Designing a nanobody against the RNA-binding protein KhpA

The target, KhpA: MRDLTELVHYIAASMVDDPSQVRVSVRRGPETTYLIHVAPGEEGRVIGRQGRIIQAIRTVARTVAEPRSRVQVDVAAPKKAA

The starting nanobody: EVQLVESGGGVVQPGGSLRLSCAASGSIGRVIVSAWYRQAPGKQRELVALIAANGKIISADSVKGRFTISRVNAKDTVYLQMNSLRPEDTALYYCYMLDRRGGDFREYWGQGTLVTVSS

The site is largely helical. KhpA offers a nonpolar surface of L7, Y10, I11, M15, I53, A56, V60 and V64, along with polar residues such as R2, E6, S14 and T63. The nanobody meets it with all three CDR loops and part of its framework. Numbering is sequential along each chain, not by an antibody scheme, and every mutation is in the binder.

All structures and outcomes here are a model's predictions, plausible but not checked by experiment. Each round starts from the baseline, the best design so far.

1. What follows from L to K at position 98 and D to Y at position 104, both in CDR3? Result: Predicted affinity is far lower, and the baseline stays. L98 rests against target I11, and D104 forms a salt bridge with target R52. The variant cannot be placed reliably, so its contacts are unknown, but burying a charge and removing a salt bridge could each be costly.

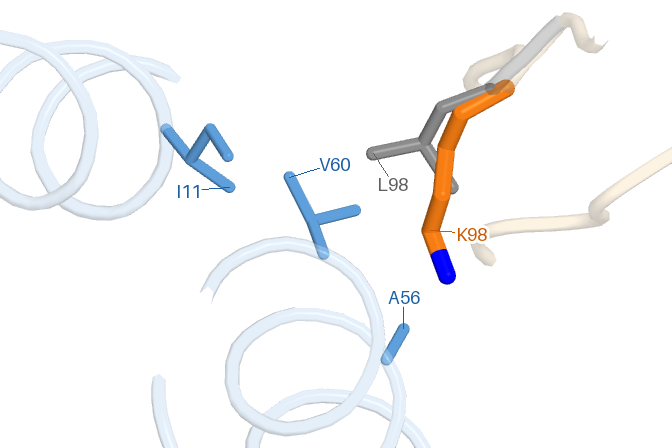
L to K at position 98, overlaid on the earlier pose, with the old side chain gray, the new one orange and target I11, A56 and V60 blue. Each close-up shows one of several predicted models, with close polar atoms joined by dashes; the description keeps to bonds found in a majority of the models.

2. What about A to L at position 52, K to Y at position 56 and R to K at position 100? Result: The variant is far superior by the score and becomes the baseline. In CDR2, A52 reaches only target Y10, whereas L52 also covers E6 and L7, plausibly filling a gap. Y56 keeps contact with target E6 without the salt bridge, and binder N54 gains a hydrogen bond to E6. K100 stays on target S14 and M15 but loses a backbone hydrogen bond. No single mutation can take the credit.

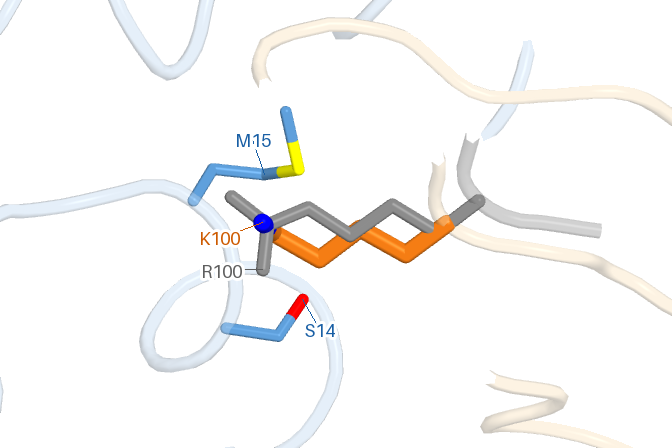
R to K at position 100, beside target S14 and M15.

3. How do R to K at position 30 and I to P at position 58 fare? Result: The pair is predicted to be very damaging and is dropped. Position 30 loses only a marginal contact. P58 keeps target V64 but releases R2, and binder L50, L52 and L98 each lose a contact, suggesting that proline disturbs the fit more widely.

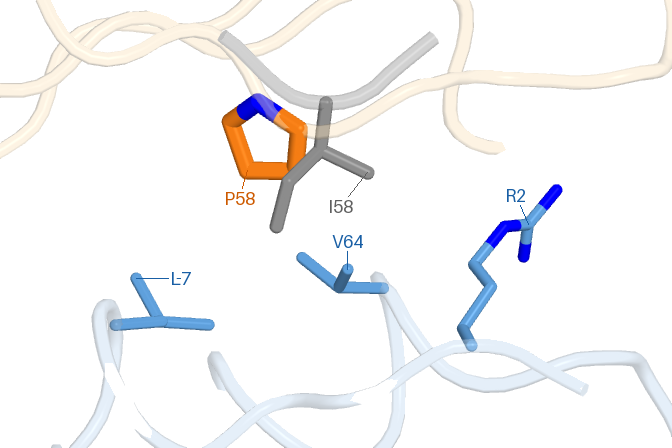
I to P at position 58, with target R2, L7 and V64.

4. What happens with L to E at position 52, Y to M at position 96 and D to V at position 104? Result: Predicted affinity is much lower, so none is kept. E52 loses contact with target E6, perhaps through repulsion, and binder N54 loses its hydrogen bond there. M96 only grazes target V60, and V104 gives up the salt bridge to target R52.

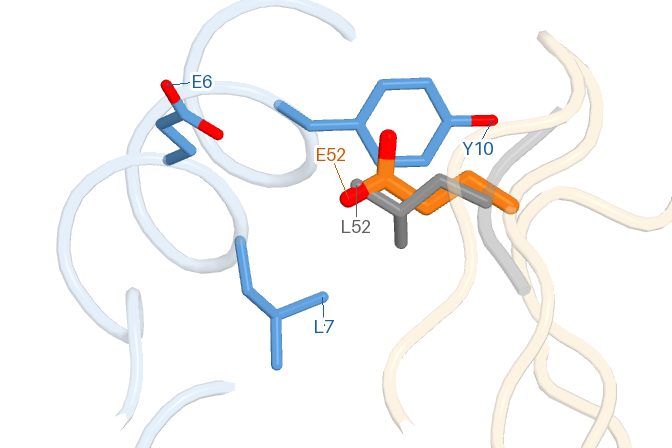
L to E at position 52, near target E6, L7 and Y10.

5. And L to G at position 52 with A to G at position 53? Result: This design is far inferior by the score and is set aside. Where leucine covers target E6, L7 and Y10, G52 merely brushes Y10. A new hydrogen bond from the G53 backbone to Y10 apparently cannot replace that packing.

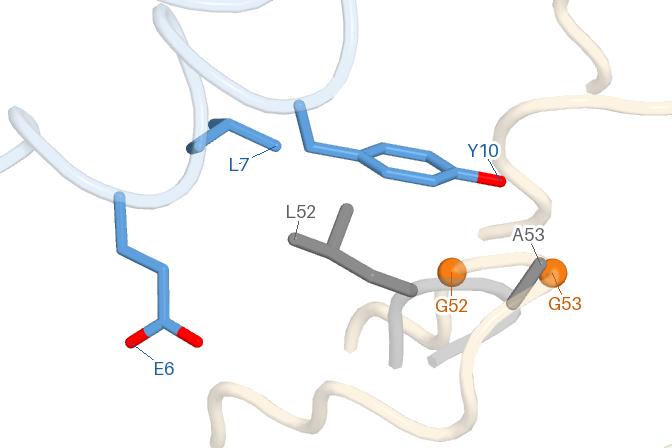
L to G at position 52 and A to G at position 53, with target E6, L7 and Y10.

6. What if A to G at position 53 comes with F to M at position 105? Result: Predicted affinity is higher, and both enter the baseline. G53 mostly withdraws from target Y10, while M105 keeps phenylalanine's partners, target I11, M15 and I53. Binder I32 gains target S14. A flexible side chain may fit this nonpolar patch better, though the two effects are not separated.

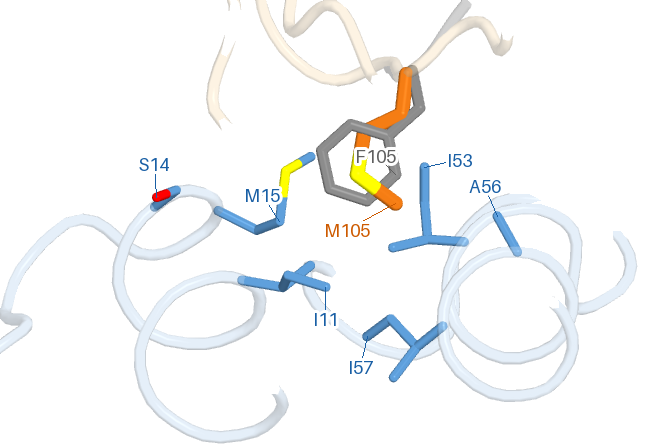
F to M at position 105, among target I11, M15 and I53.

7. What comes of R to K at position 30 with M to R at position 105? Result: The variant is far inferior by the score and is discarded. K30 makes no lasting contact. R105 hydrogen-bonds to the backbone of target M15 but loses I11, and it brings a positive charge into a nonpolar patch near target R45, a likely penalty.

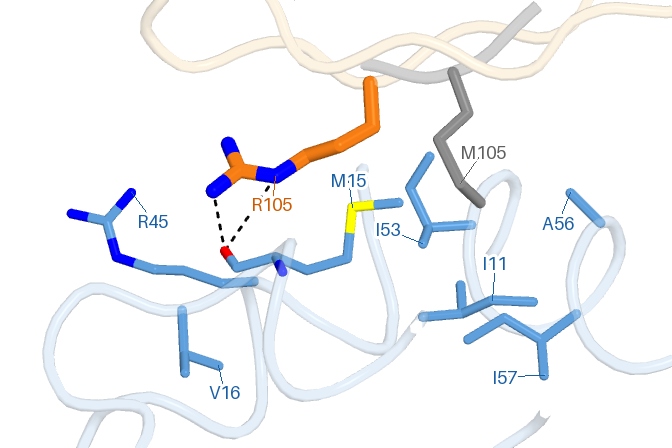
M to R at position 105, with target I11, M15, R45 and I53.

8. How does M to L at position 105 do alone? Result: It is predicted to be advantageous and is carried forward. Leucine keeps target M15 and I53 but loses I11, so the contacts do not explain the gain. Its branched, less flexible side chain may be easier to hold in place.

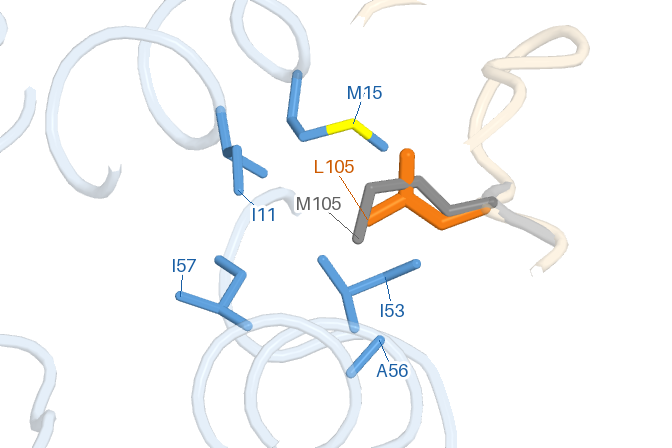
M to L at position 105, near target I11, M15, I53 and A56.

9. What about L to F at position 50 and Y to N at position 96? Result: The pair is predicted to be tolerated, with no clear gain, so the baseline stands. F50 adds target V64 to L7, while N96 lets go of target V60, and binder Y37 loses its hydrogen bond to target T63. Gains and losses may cancel.

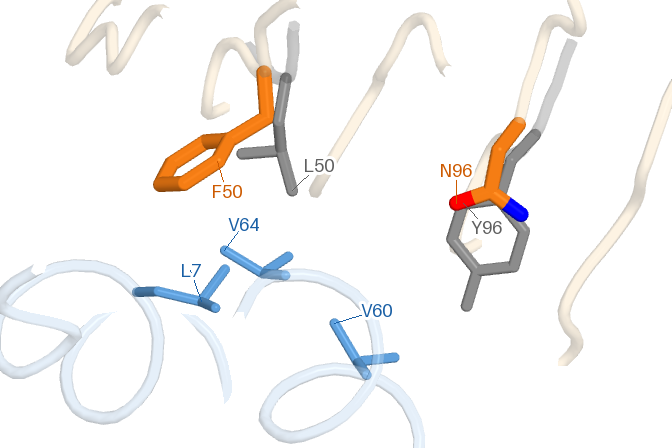
L to F at position 50 and Y to N at position 96, with target L7, V60 and V64.

10. What do I to L at position 32 and L to M at position 98 bring? Result: The design is superior by the score and becomes the baseline. In CDR1, L32 retains target Y10 and S14 but leaves I11. M98 holds target I11 and extends to A56 and V60, so it may help by spanning two helices.

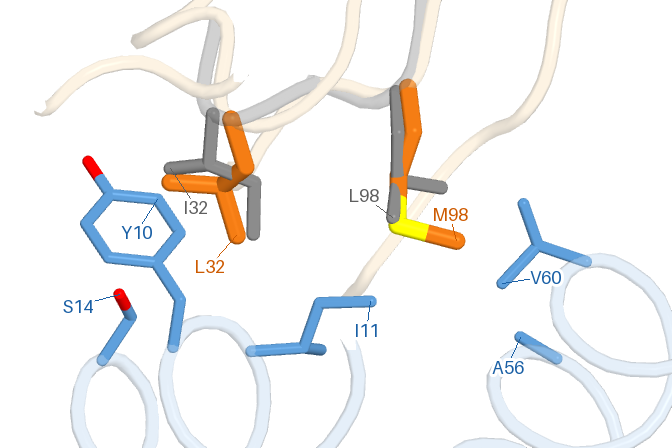
I to L at position 32 and L to M at position 98, with target Y10, I11, S14, A56 and V60.

11. How do L to Q at position 50 and L to Y at position 52 compare? Result: Predicted affinity is far lower, and both leucines stay. Polar Q50 loses close packing against target L7. Y52 keeps the same partners, but the hydrogen bonds from binder Y37 and N54 disappear. Either lost nonpolar contact or added bulk could be responsible.

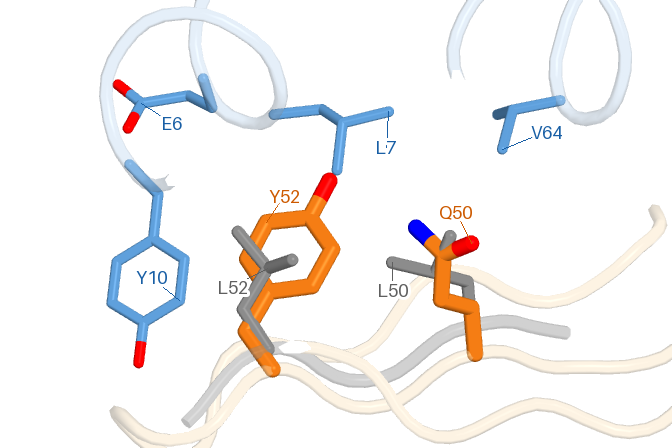
L to Q at position 50 and L to Y at position 52, beside target E6, L7, Y10 and V64.

12. What happens with G to E at position 53 and I to P at position 58? Result: Together they are predicted to be damaging and are not kept. E53 gains a hydrogen bond to target Y10, but binder L32 loses that ring. P58 again gives up packing against target R2, which makes proline a suspect.

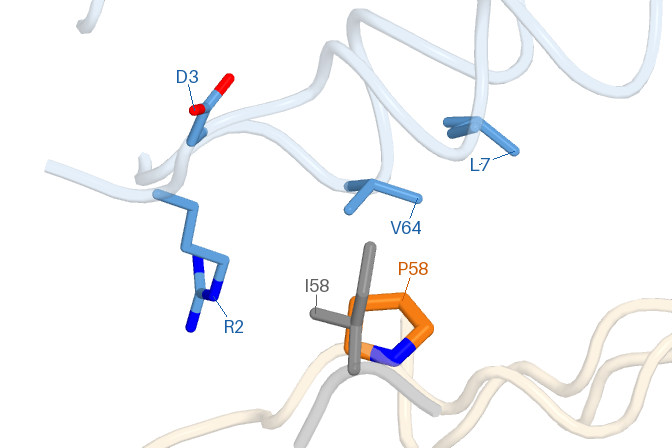
I to P at position 58, near target R2, D3, L7 and V64.

13. And M to L at position 98, R to F at position 106 and E to Q at position 107? Result: Predicted affinity is about unchanged, and the baseline remains. L98 keeps only target I11, Q107 settles against target T59, and position 106 has no stable contact either way. Either methionine's extra reach matters little or the other mutations compensate.

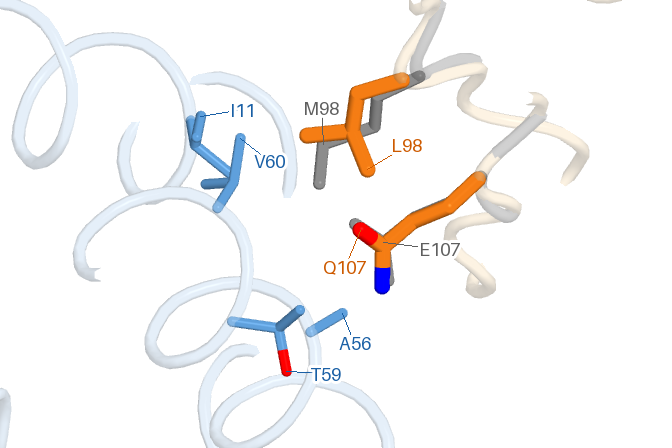
M to L at position 98 and E to Q at position 107, with target I11, A56, T59 and V60.

14. What if L to F at position 50 accompanies Y to G at position 56? Result: The variant is far inferior by the score and is dropped. F50 trades target L7 for V64, G56 hardly reaches target E6, and binder V33 loses target I11. Since F50 is tolerated in round 9, removing the tyrosine is the likelier cause, although the backgrounds differ.

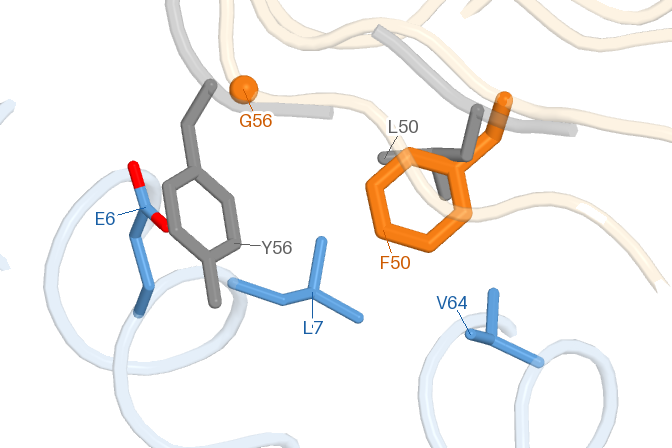
L to F at position 50 and Y to G at position 56, with target E6, L7 and V64.

15. How do L to N at position 52 and N to R at position 54 fare? Result: Predicted affinity is lower, so neither is adopted. Both residues still touch target Y10, but N52 loses target E6 and L7, and R54 lacks the hydrogen bond to E6. No salt bridge appears in its place.

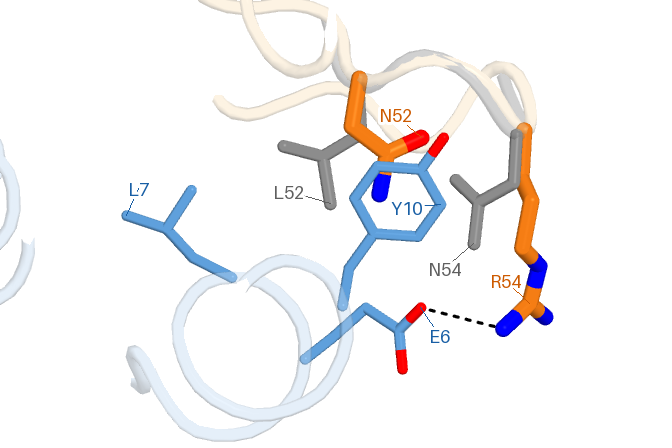
L to N at position 52 and N to R at position 54, near target E6, L7 and Y10.

16. What follows from N to L at position 54 and L to R at position 105? Result: The pair is predicted to be very damaging, and the baseline holds. No reliable pose emerges. Leucine's side chain cannot reproduce the hydrogen bond from N54 to target E6, and arginine probably suits target M15, I53 and A56 poorly, as round 7 also suggests.

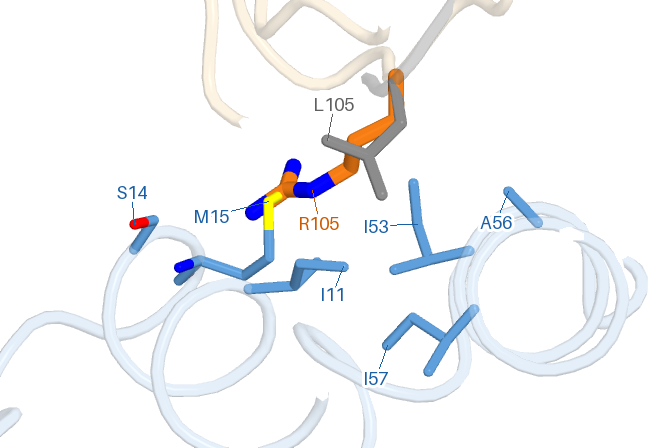
L to R at position 105, overlaid on the earlier pose, with target I11, M15, I53 and A56.

The best design comes from round 10 and is far superior to the start by the score. It carries L32, L52, G53, Y56, M98, K100 and L105.

Its sequence: EVQLVESGGGVVQPGGSLRLSCAASGSIGRVLVSAWYRQAPGKQRELVALILGNGYIISADSVKGRFTISRVNAKDTVYLQMNSLRPEDTALYYCYMMDKRGGDLREYWGQGTLVTVSS

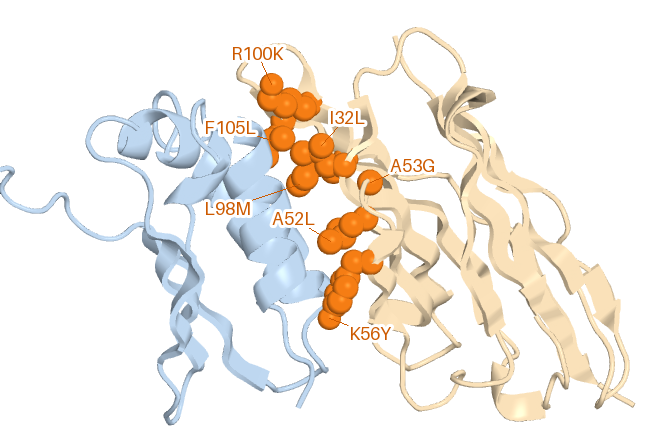
The final complex, with the target pale blue, the binder pale orange and side chains that differ from the start as orange spheres.

The predictions favor a binder that covers KhpA's helices with medium-sized nonpolar side chains. Leucine at position 105, against target M15, I53 and A56, has the only support from a lone mutation. Leucine also appears best at position 52, across target E6, L7 and Y10. Binder L32, V33, L50, I58 and methionine or leucine at 98 extend this surface. Around it, binder N54 and Y56 meet target E6, and binder Y37 hydrogen-bonds to target T63.

The predictions disfavor positive charge at 98 or 105, proline at 58, glycine at 52 or 56, polar replacements at 50 or 52, and loss of N54 or D104. Each of these cautions is inferred from mutations made in combination.